A tyrosine on one helix of spermidine acetyltransferase, the target in this case, lay against a cluster of glutamate and aliphatic side chains from a 91-residue minibinder. Around it stretched a largely helical site, which the binder covered with its second and third helices.

Target sequence: MIRLEAITKDNFQECIYLDIEEDQKKFVAANIYSIAGAYVALTNKDFIPMIYAIYYKDIMVGFIAMSYELENGAYYYDVYRFMIDKRYQNKGYGKEALQKALEIIRTYPHGKASVVKVIYTKDNLKAKKIYESIGFKDTGSVNSDGEIIAQLHL

Starting binder: MFDPERAEREARELWREARSVVRRYSHFRDPEARRRLRELREIEDLARKLFRVLQRPDLSEDDIEFILMILAALREFFDDARRRLEEDAGQ

Here is the predicted structure of the unmutated complex.
Amino acid sequence: MIRLEAITKDNFQECIYLDIEEDQKKFVAANIYSIAGAYVALTNKDFIPMIYAIYYKDIMVGFIAMSYELENGAYYYDVYRFMIDKRYQNKGYGKEALQKALEIIRTYPHGKASVVKVIYTKDNLKAKKIYESIGFKDTGSVNSDGEIIAQLHL
Amino acid sequence: MFDPERAEREARELWREARSVVRRYSHFRDPEARRRLRELREIEDLARKLFRVLQRPDLSEDDIEFILMILAALREFFDDARRRLEEDAGQ
């Protein structure tokens, strides 16, 4: 029921306007920055971006950005942006979308890896609950912004 | 539209303009202004990086076209953030 589709020039505009409210532009700006960052990554060759719009039936409900990265001699997949538009939250779409993302990752589209990593802020209990329900476990580490790093073994 | 020189020019101009606005208002302490400055700094950084991506000889016509769409969107967010910052500056 949930479907992931690549970001293209045809769905790009709808994706950048997801989650627009009173200060709505700051949430839209977040998606545009991840999309722009994906094209920047092409020059670095340090990771390979995999960015998708999330659909329920024919409705775009969210955005997920993933990458294939090398760190300390080990490759891993990473989910570095994940949002469900506020109009469509609390309907199970986030969990289902993340499960679909894991299905793609387990095909190893860019190479083998032993883990998938996610990040979330310490006070984002909703994200924590979703990640734990799928099998992600906190690594005990945080990134430079103080966000919790969790991982799931493939 | 395959115009890599236009894409390069758009990225360079956005980069230069964002840097200029950030420098002009970098001393503002107002929380709303600081939020706008963070957004503008991100736009500056991305425009610079996109300019560097555009130096690659192996970009397809579709890559250039999509980068132009990204730059146009970044330009919209830049114009909005700059306008709001200038309003907060009291004019």

Nothing was measured in a laboratory; every structure and outcome here was computed. Each variant was built on, and compared with, the best design up to that point, called the parent sequence.

The first variant combined two swaps, E39Y/I70Q. In binder helix 2, E39 had formed a hydrogen bond with that target tyrosine, Y33; in helix 3, I70 had rested against target F12, I35, A36 and Y39. Predicted affinity showed no real departure from the parent sequence, and the pair was set aside. The binder's new tyrosine touched Y33 without the hydrogen bond, while Q70 met target F12 and Y39. This variant alone could not distinguish two neutral swaps from two that cancelled.

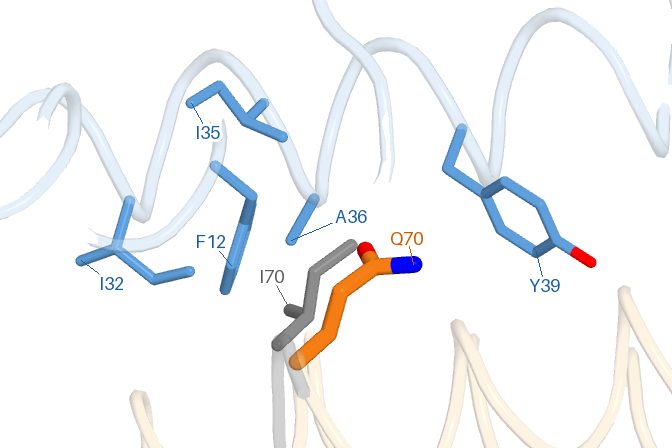
The I70Q swap, with the old side chain in gray, the new one in orange, and target F12, I32, I35, A36 and Y39 in blue. Only one of the repeated predictions is pictured each time, with dashes for its possible hydrogen bonds; the text follows the consensus of the predictions, so the two can differ.

A73L enlarged a helix 3 alanine that had touched target F12 and I32. Against the target, it made for an essentially unchanged binder in the prediction, and A73 stayed. The leucine additionally reached target Q13 and Y17, while contacts elsewhere were both gained and lost. There was apparently room for a larger side chain, but little reward for filling it.

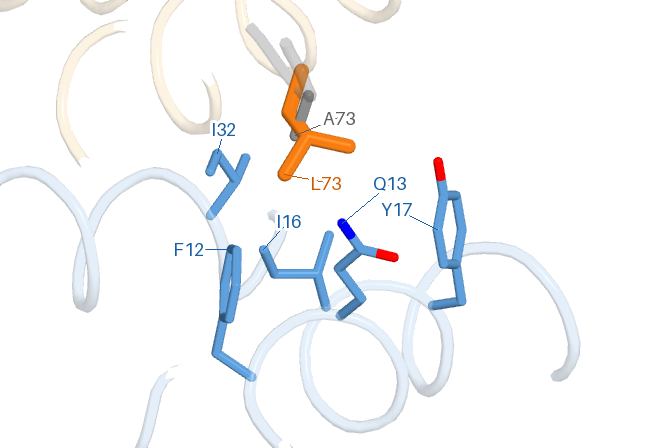
A73L beside target F12, Q13, Y17 and I32.

L74K placed a charge at the next position, where leucine had lain against target I32 and Y33. So edited, the binder was expected to bind far less strongly, and the swap was dropped. No reliable bound arrangement emerged, so the lysine's contacts could not be described. A plausible cause was the cost of stripping water from a charged group to set it against a largely nonpolar surface.

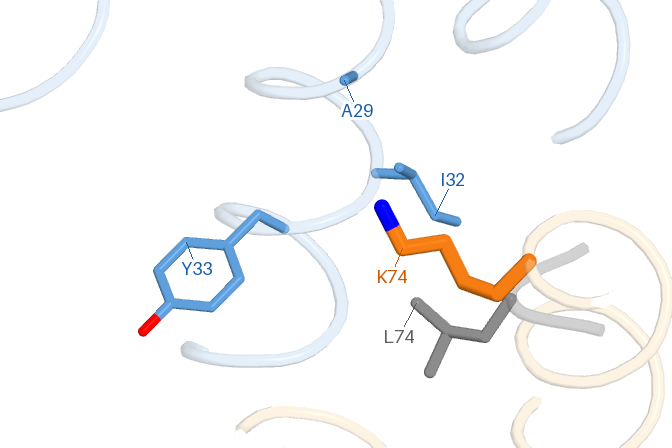
L74K with target A29, I32 and Y33.

I70Q was then made alone, replacing the isoleucine that had sat among target F12, I35, A36 and Y39. Computed affinity improved, and this variant became the parent sequence. The glutamine kept F12, A36 and Y39 but left I35. Elsewhere, binder loop residue R56 moved its hydrogen bond from the backbone of target L42 to that of T43, and binder F66 lost touch with target I7. These contacts did not readily explain the gain, though the binder may have settled a little differently. In hindsight, E39Y had probably offset the benefit in the first variant.

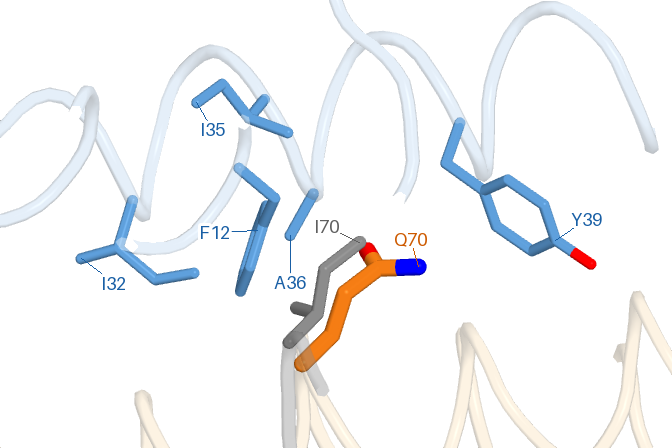
I70Q among target F12, I32, I35, A36 and Y39.

With Q70 in place, L74A trimmed the leucine that had covered target I32 and Y33. This made for a far worse predicted binder, and leucine was retained. The alanine only grazed I32; binder E39 also lost its hold on Y33, and binder M69 separated from target K9. Since both lysine and alanine had been costly, position 74 appeared to need nonpolar bulk, perhaps to steady the surrounding contacts as well as to make its own.

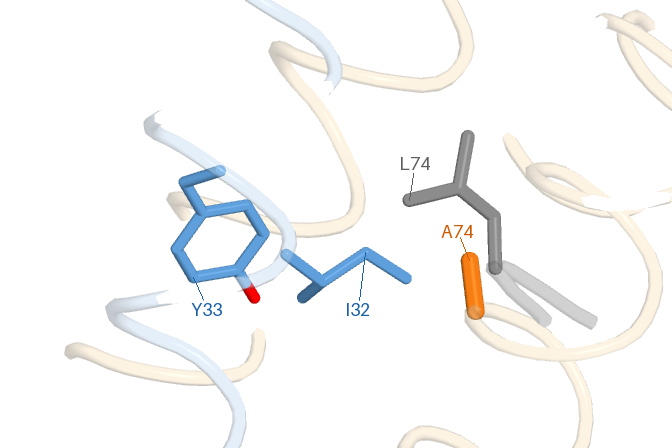
L74A opposite target I32 and Y33.

M69I exchanged a flexible helix 3 methionine, which had spanned target K9 and F12, for a branched side chain. With this swap the binder was predicted to bind much less strongly, so M69 remained. The isoleucine touched F12 but no longer K9. Hydrophobicity alone seemed insufficient: isoleucine branches close to the backbone and probably lacked the reach of methionine.

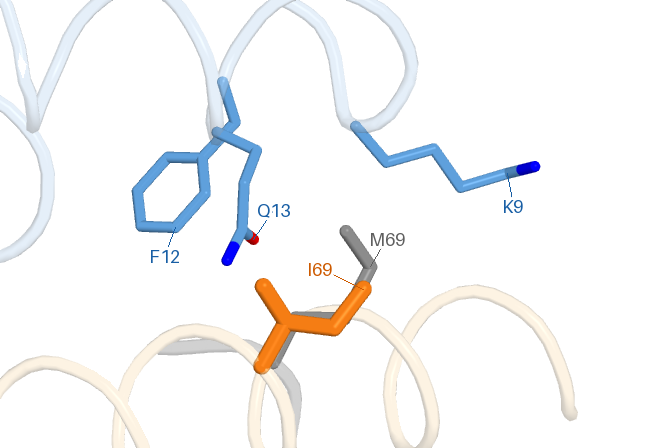
M69I near target K9, F12 and Q13.

E39H altered the helix 2 glutamate that had both leaned on target Y33 and hydrogen-bonded to it. Modelled affinity declined from that of the parent sequence, which was kept. Histidine preserved the contact but not the hydrogen bond, just as tyrosine had. A carboxylate is a good acceptor for a phenolic hydroxyl, and a neighboring ring was apparently a poor substitute.

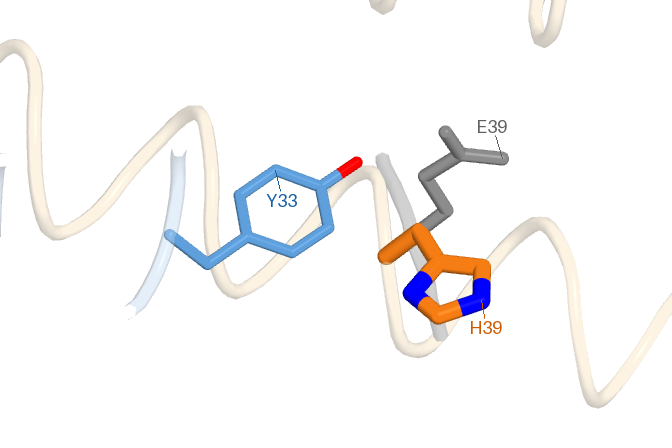
E39H next to target Y33.

R36Y lay about a turn earlier in helix 2, where the arginine had made no persistent contact with the target. The swap left predicted binding about where it was and was not adopted. The tyrosine found no steady partner either, suggesting that this position was too peripheral for the exchange to matter.

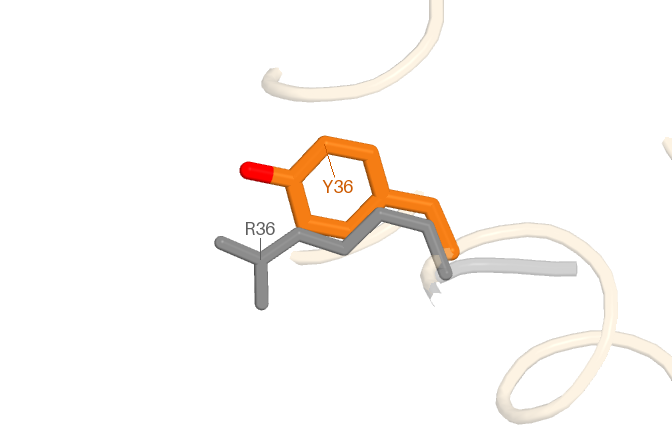
R36Y on the binder, with no target residue near enough to be drawn.

V53Y/Q70S enlarged one side chain and shortened another. In helix 2, V53 had touched target T43; in helix 3, Q70 had met target F12, A36 and Y39. A binder carrying both swaps was expected to bind far more weakly, and neither went forward. Y53 reached target Y39 as well as T43, but S70 only brushed F12, I32 and A36. Among other shifts, binder R56 lost its hydrogen bond to the T43 backbone and binder A73 left target F12. Crowding at 53, a hollow at 70, or both could have been responsible.

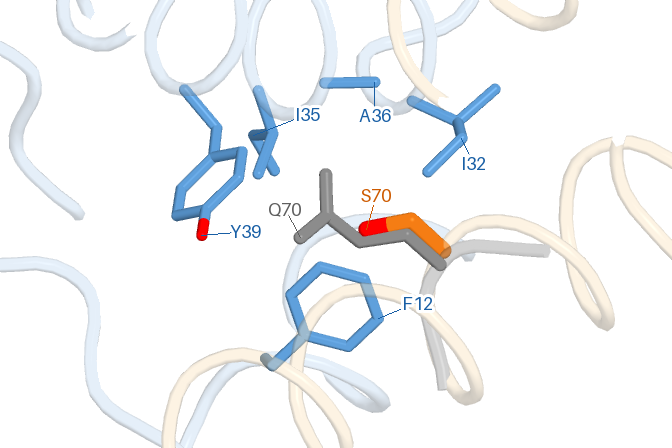
The Q70S swap of this pair, with target F12, I32, A36 and Y39.

E39D/E42G changed two helix 2 glutamates that had flanked target Y33, with E39 supplying the hydrogen bond. Predicted affinity fell far below that of the parent sequence, and both glutamates were kept. D39 still touched Y33 but made no hydrogen bond, and G42 had no lasting target contact. Aspartate may have been too short despite its identical charge, while glycine removed a side chain and may have loosened the helix. The two effects could not be separated.

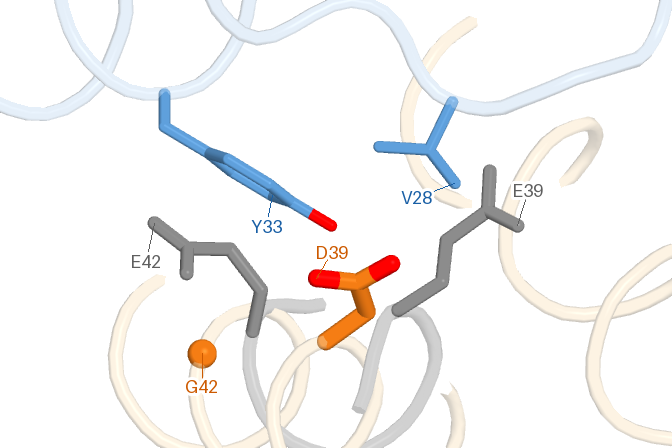
E39D/E42G with target V28 and Y33.

F66W widened a helix 3 aromatic ring that had lain against target K9, F12 and Y39. Against the target, it made for a better predicted binder, and W66 joined Q70 in the parent sequence. The tryptophan held the same neighbors and extended to target T8 and I35. Its broader indole probably filled the space between the target's loop and helices more completely.

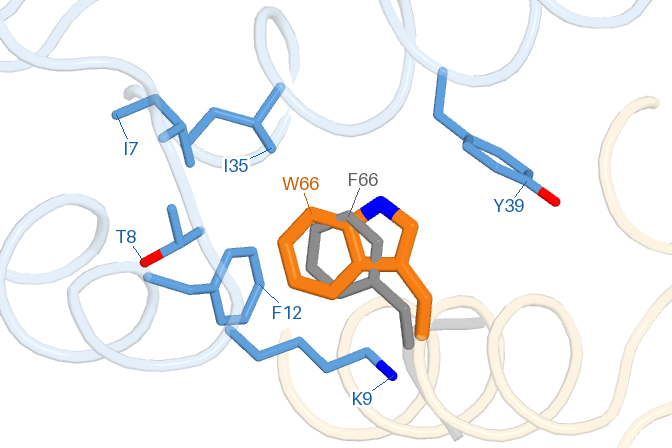
F66W amid target T8, K9, F12, I35 and Y39.

V53K put a long, charged side chain in place of the helix 2 valine that had touched target T43. Edited this way, the binder was computed to bind less strongly, and the swap was discarded. The lysine lay against target Y39 instead, and binder R56 lost its contact with T43 and its hydrogen bonds to the T43 backbone and N44. Lysine seemed to unsettle this edge of the interface, which had also been disturbed in the variant containing Y53.

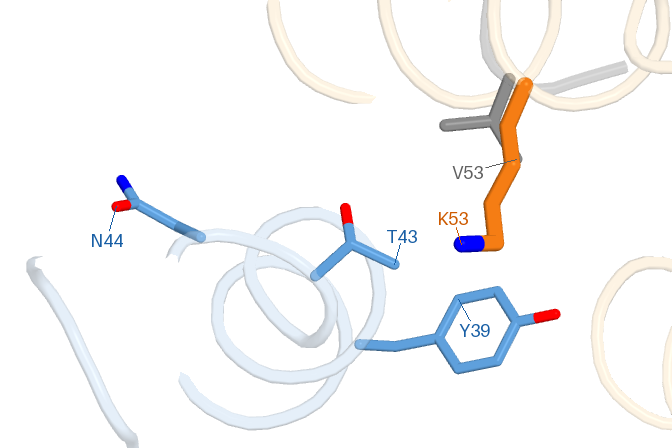
V53K near target Y39, T43 and N44.

I67Y replaced a helix 3 isoleucine that had rested on target Y39. Expected affinity declined, and the parent sequence stood. The tyrosine still touched Y39 and even formed hydrogen bonds to its backbone and to target T43. However, binder L50 lost contact with Y39, binder D63 lost its hydrogen bond to that residue, and R56 lost its bond to target N44. The new hydrogen bonds apparently did not repay the interactions that the larger ring displaced.

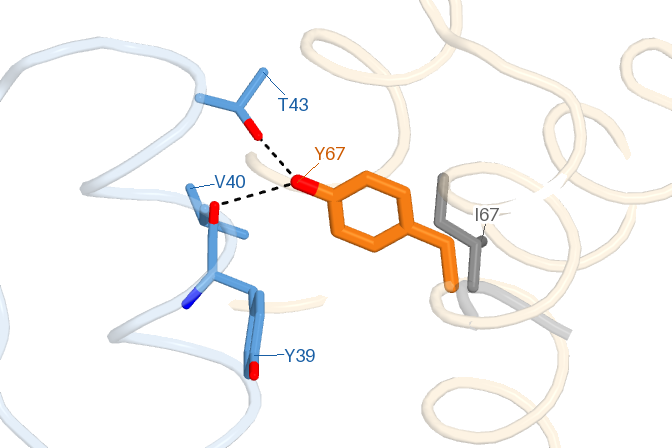
I67Y facing target Y39, V40 and T43.

Q70V restored a nonpolar side chain where glutamine had met target F12, A36 and Y39. It made for a binder of much the same modelled strength, so Q70 stayed. Valine touched F12 and A36, while binder W66 drew away from target F12 and I35 and R56 lost its hydrogen bond to target N44. Those losses carried no evident cost. With W66 present, at least, the glutamine amide seemed dispensable, which argued against reading the earlier gain as a need for polarity.

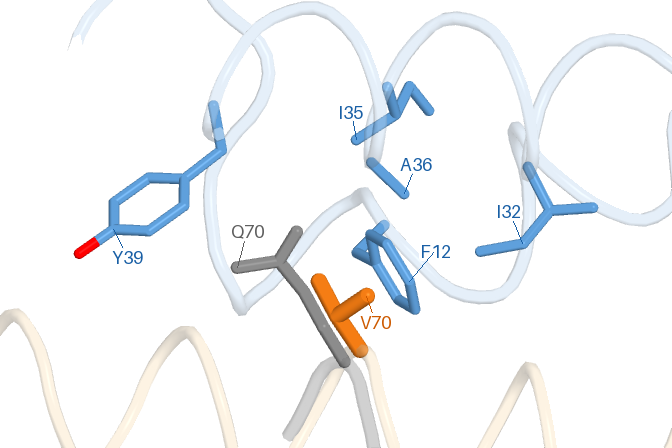
Q70V with target F12, I35, A36 and Y39.

E65K reversed the charge of a helix 3 residue that had formed a salt bridge with target K9. The edited binder was predicted to bind about as strongly as before, and E65 was left in place. K65 had no stable target contact, and binder W66 no longer touched target T8. The salt bridge probably contributed little, as is common when water competes for both partners of an ion pair.

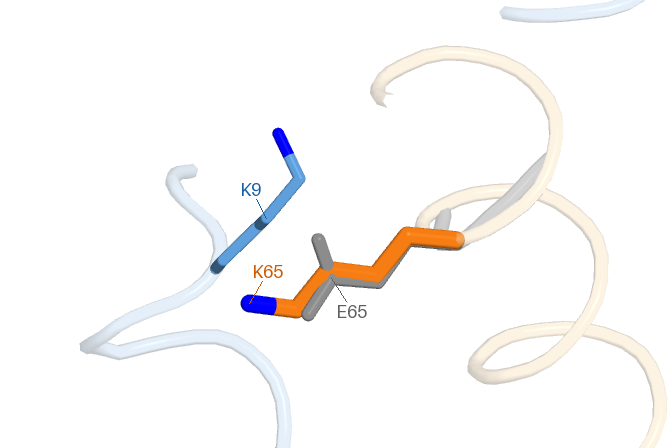
E65K and target K9.

F77H set a smaller, more polar ring in helix 3, where phenylalanine had contacted target Y17, A30 and I32. Computed affinity dropped below that of the parent sequence, and F77 was retained. Of those partners, histidine kept only I32. The mostly nonpolar patch was likely better covered by a phenyl ring than by an imidazole.

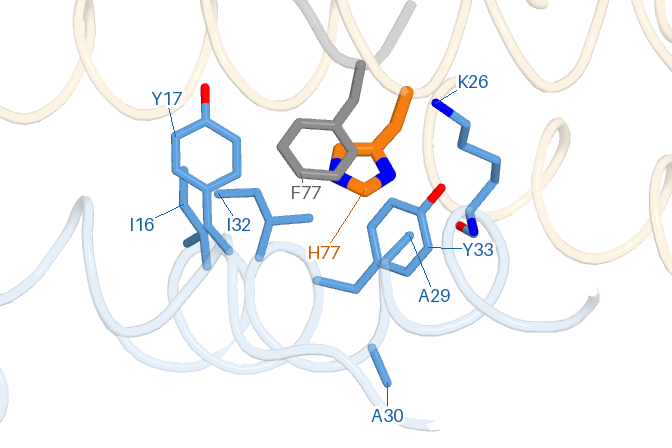
F77H with surrounding target residues, including Y17, A30 and I32.

V53I/R56K changed helix 2 and the following loop together. V53 had touched target T43, while R56 had lain against T43 and hydrogen-bonded to its backbone and to N44. Against the target, the pair made for a better predicted binder and became the parent sequence. I53 contacted target Y39, V40, T43 and N44, whereas K56 only skimmed T43 and N44. Broader packing by a modestly larger aliphatic residue may have outweighed the lost hydrogen bonds, but neither swap was tested alone, so the gain belonged to the pair.

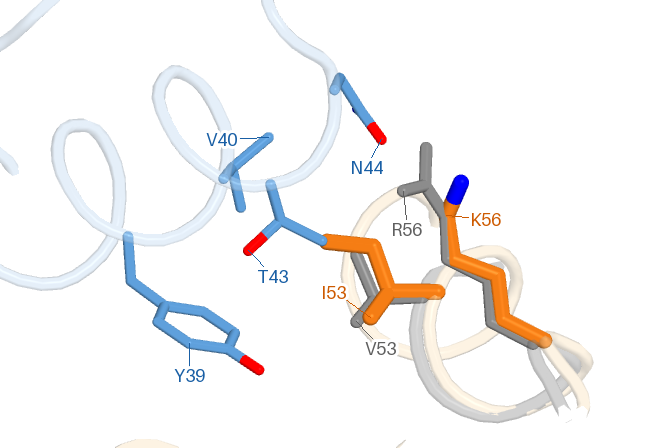
V53I/R56K alongside target Y39, V40, T43 and N44.

That variant was the best design overall. It carried V53I/R56K/F66W/I70Q, had a confidently modelled interface, and was predicted to bind far better than the starting binder.

Final binder: MFDPERAEREARELWREARSVVRRYSHFRDPEARRRLRELREIEDLARKLFRILQKPDLSEDDIEWILMQLAALREFFDDARRRLEEDAGQ

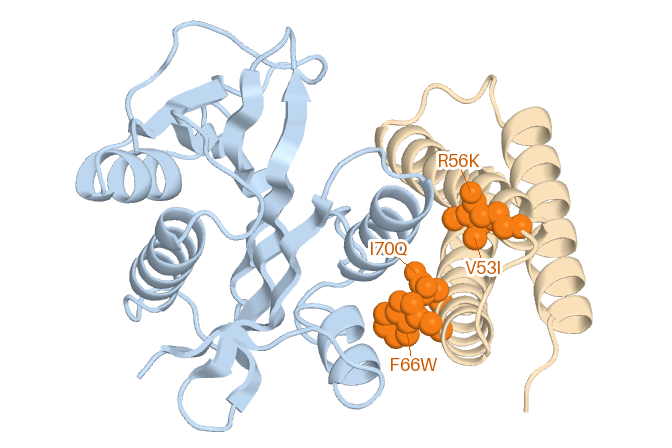
The whole final complex, with the target in pale blue, the binder in pale orange, and the side chains of V53I/R56K/F66W/I70Q as orange spheres.

The predictions favored a binder that covered the target's aromatic and aliphatic surface with closely fitted side chains. On helix 3, that meant a broad tryptophan at 66 against target F12, I35 and Y39, an isoleucine at 67 on Y39, and a long, flexible methionine at 69 across K9 and F12. It also meant nonpolar bulk at 74, leucine against I32 and Y33, and a phenyl ring at 77 over Y17, A30 and I32. Glutamine was preferred to isoleucine at 70, although valine served about as well beside W66. On helix 2, the predictions favored a glutamate at 39 that could hydrogen-bond to target Y33, with binder E42, I43 and L46 around the same ring, and isoleucine at 53 paired with lysine at loop position 56.

They disfavored lysine at 53 or 74, alanine at 74, isoleucine at 69, tyrosine at 67, and histidine at 39 or 77, along with the pairs V53Y/Q70S and E39D/E42G. The swaps tried at 36, 65 and 73 made little difference. On the whole, predicted binding appeared to depend more on snug packing and the hydrogen bond to target Y33 than on collecting polar interactions elsewhere.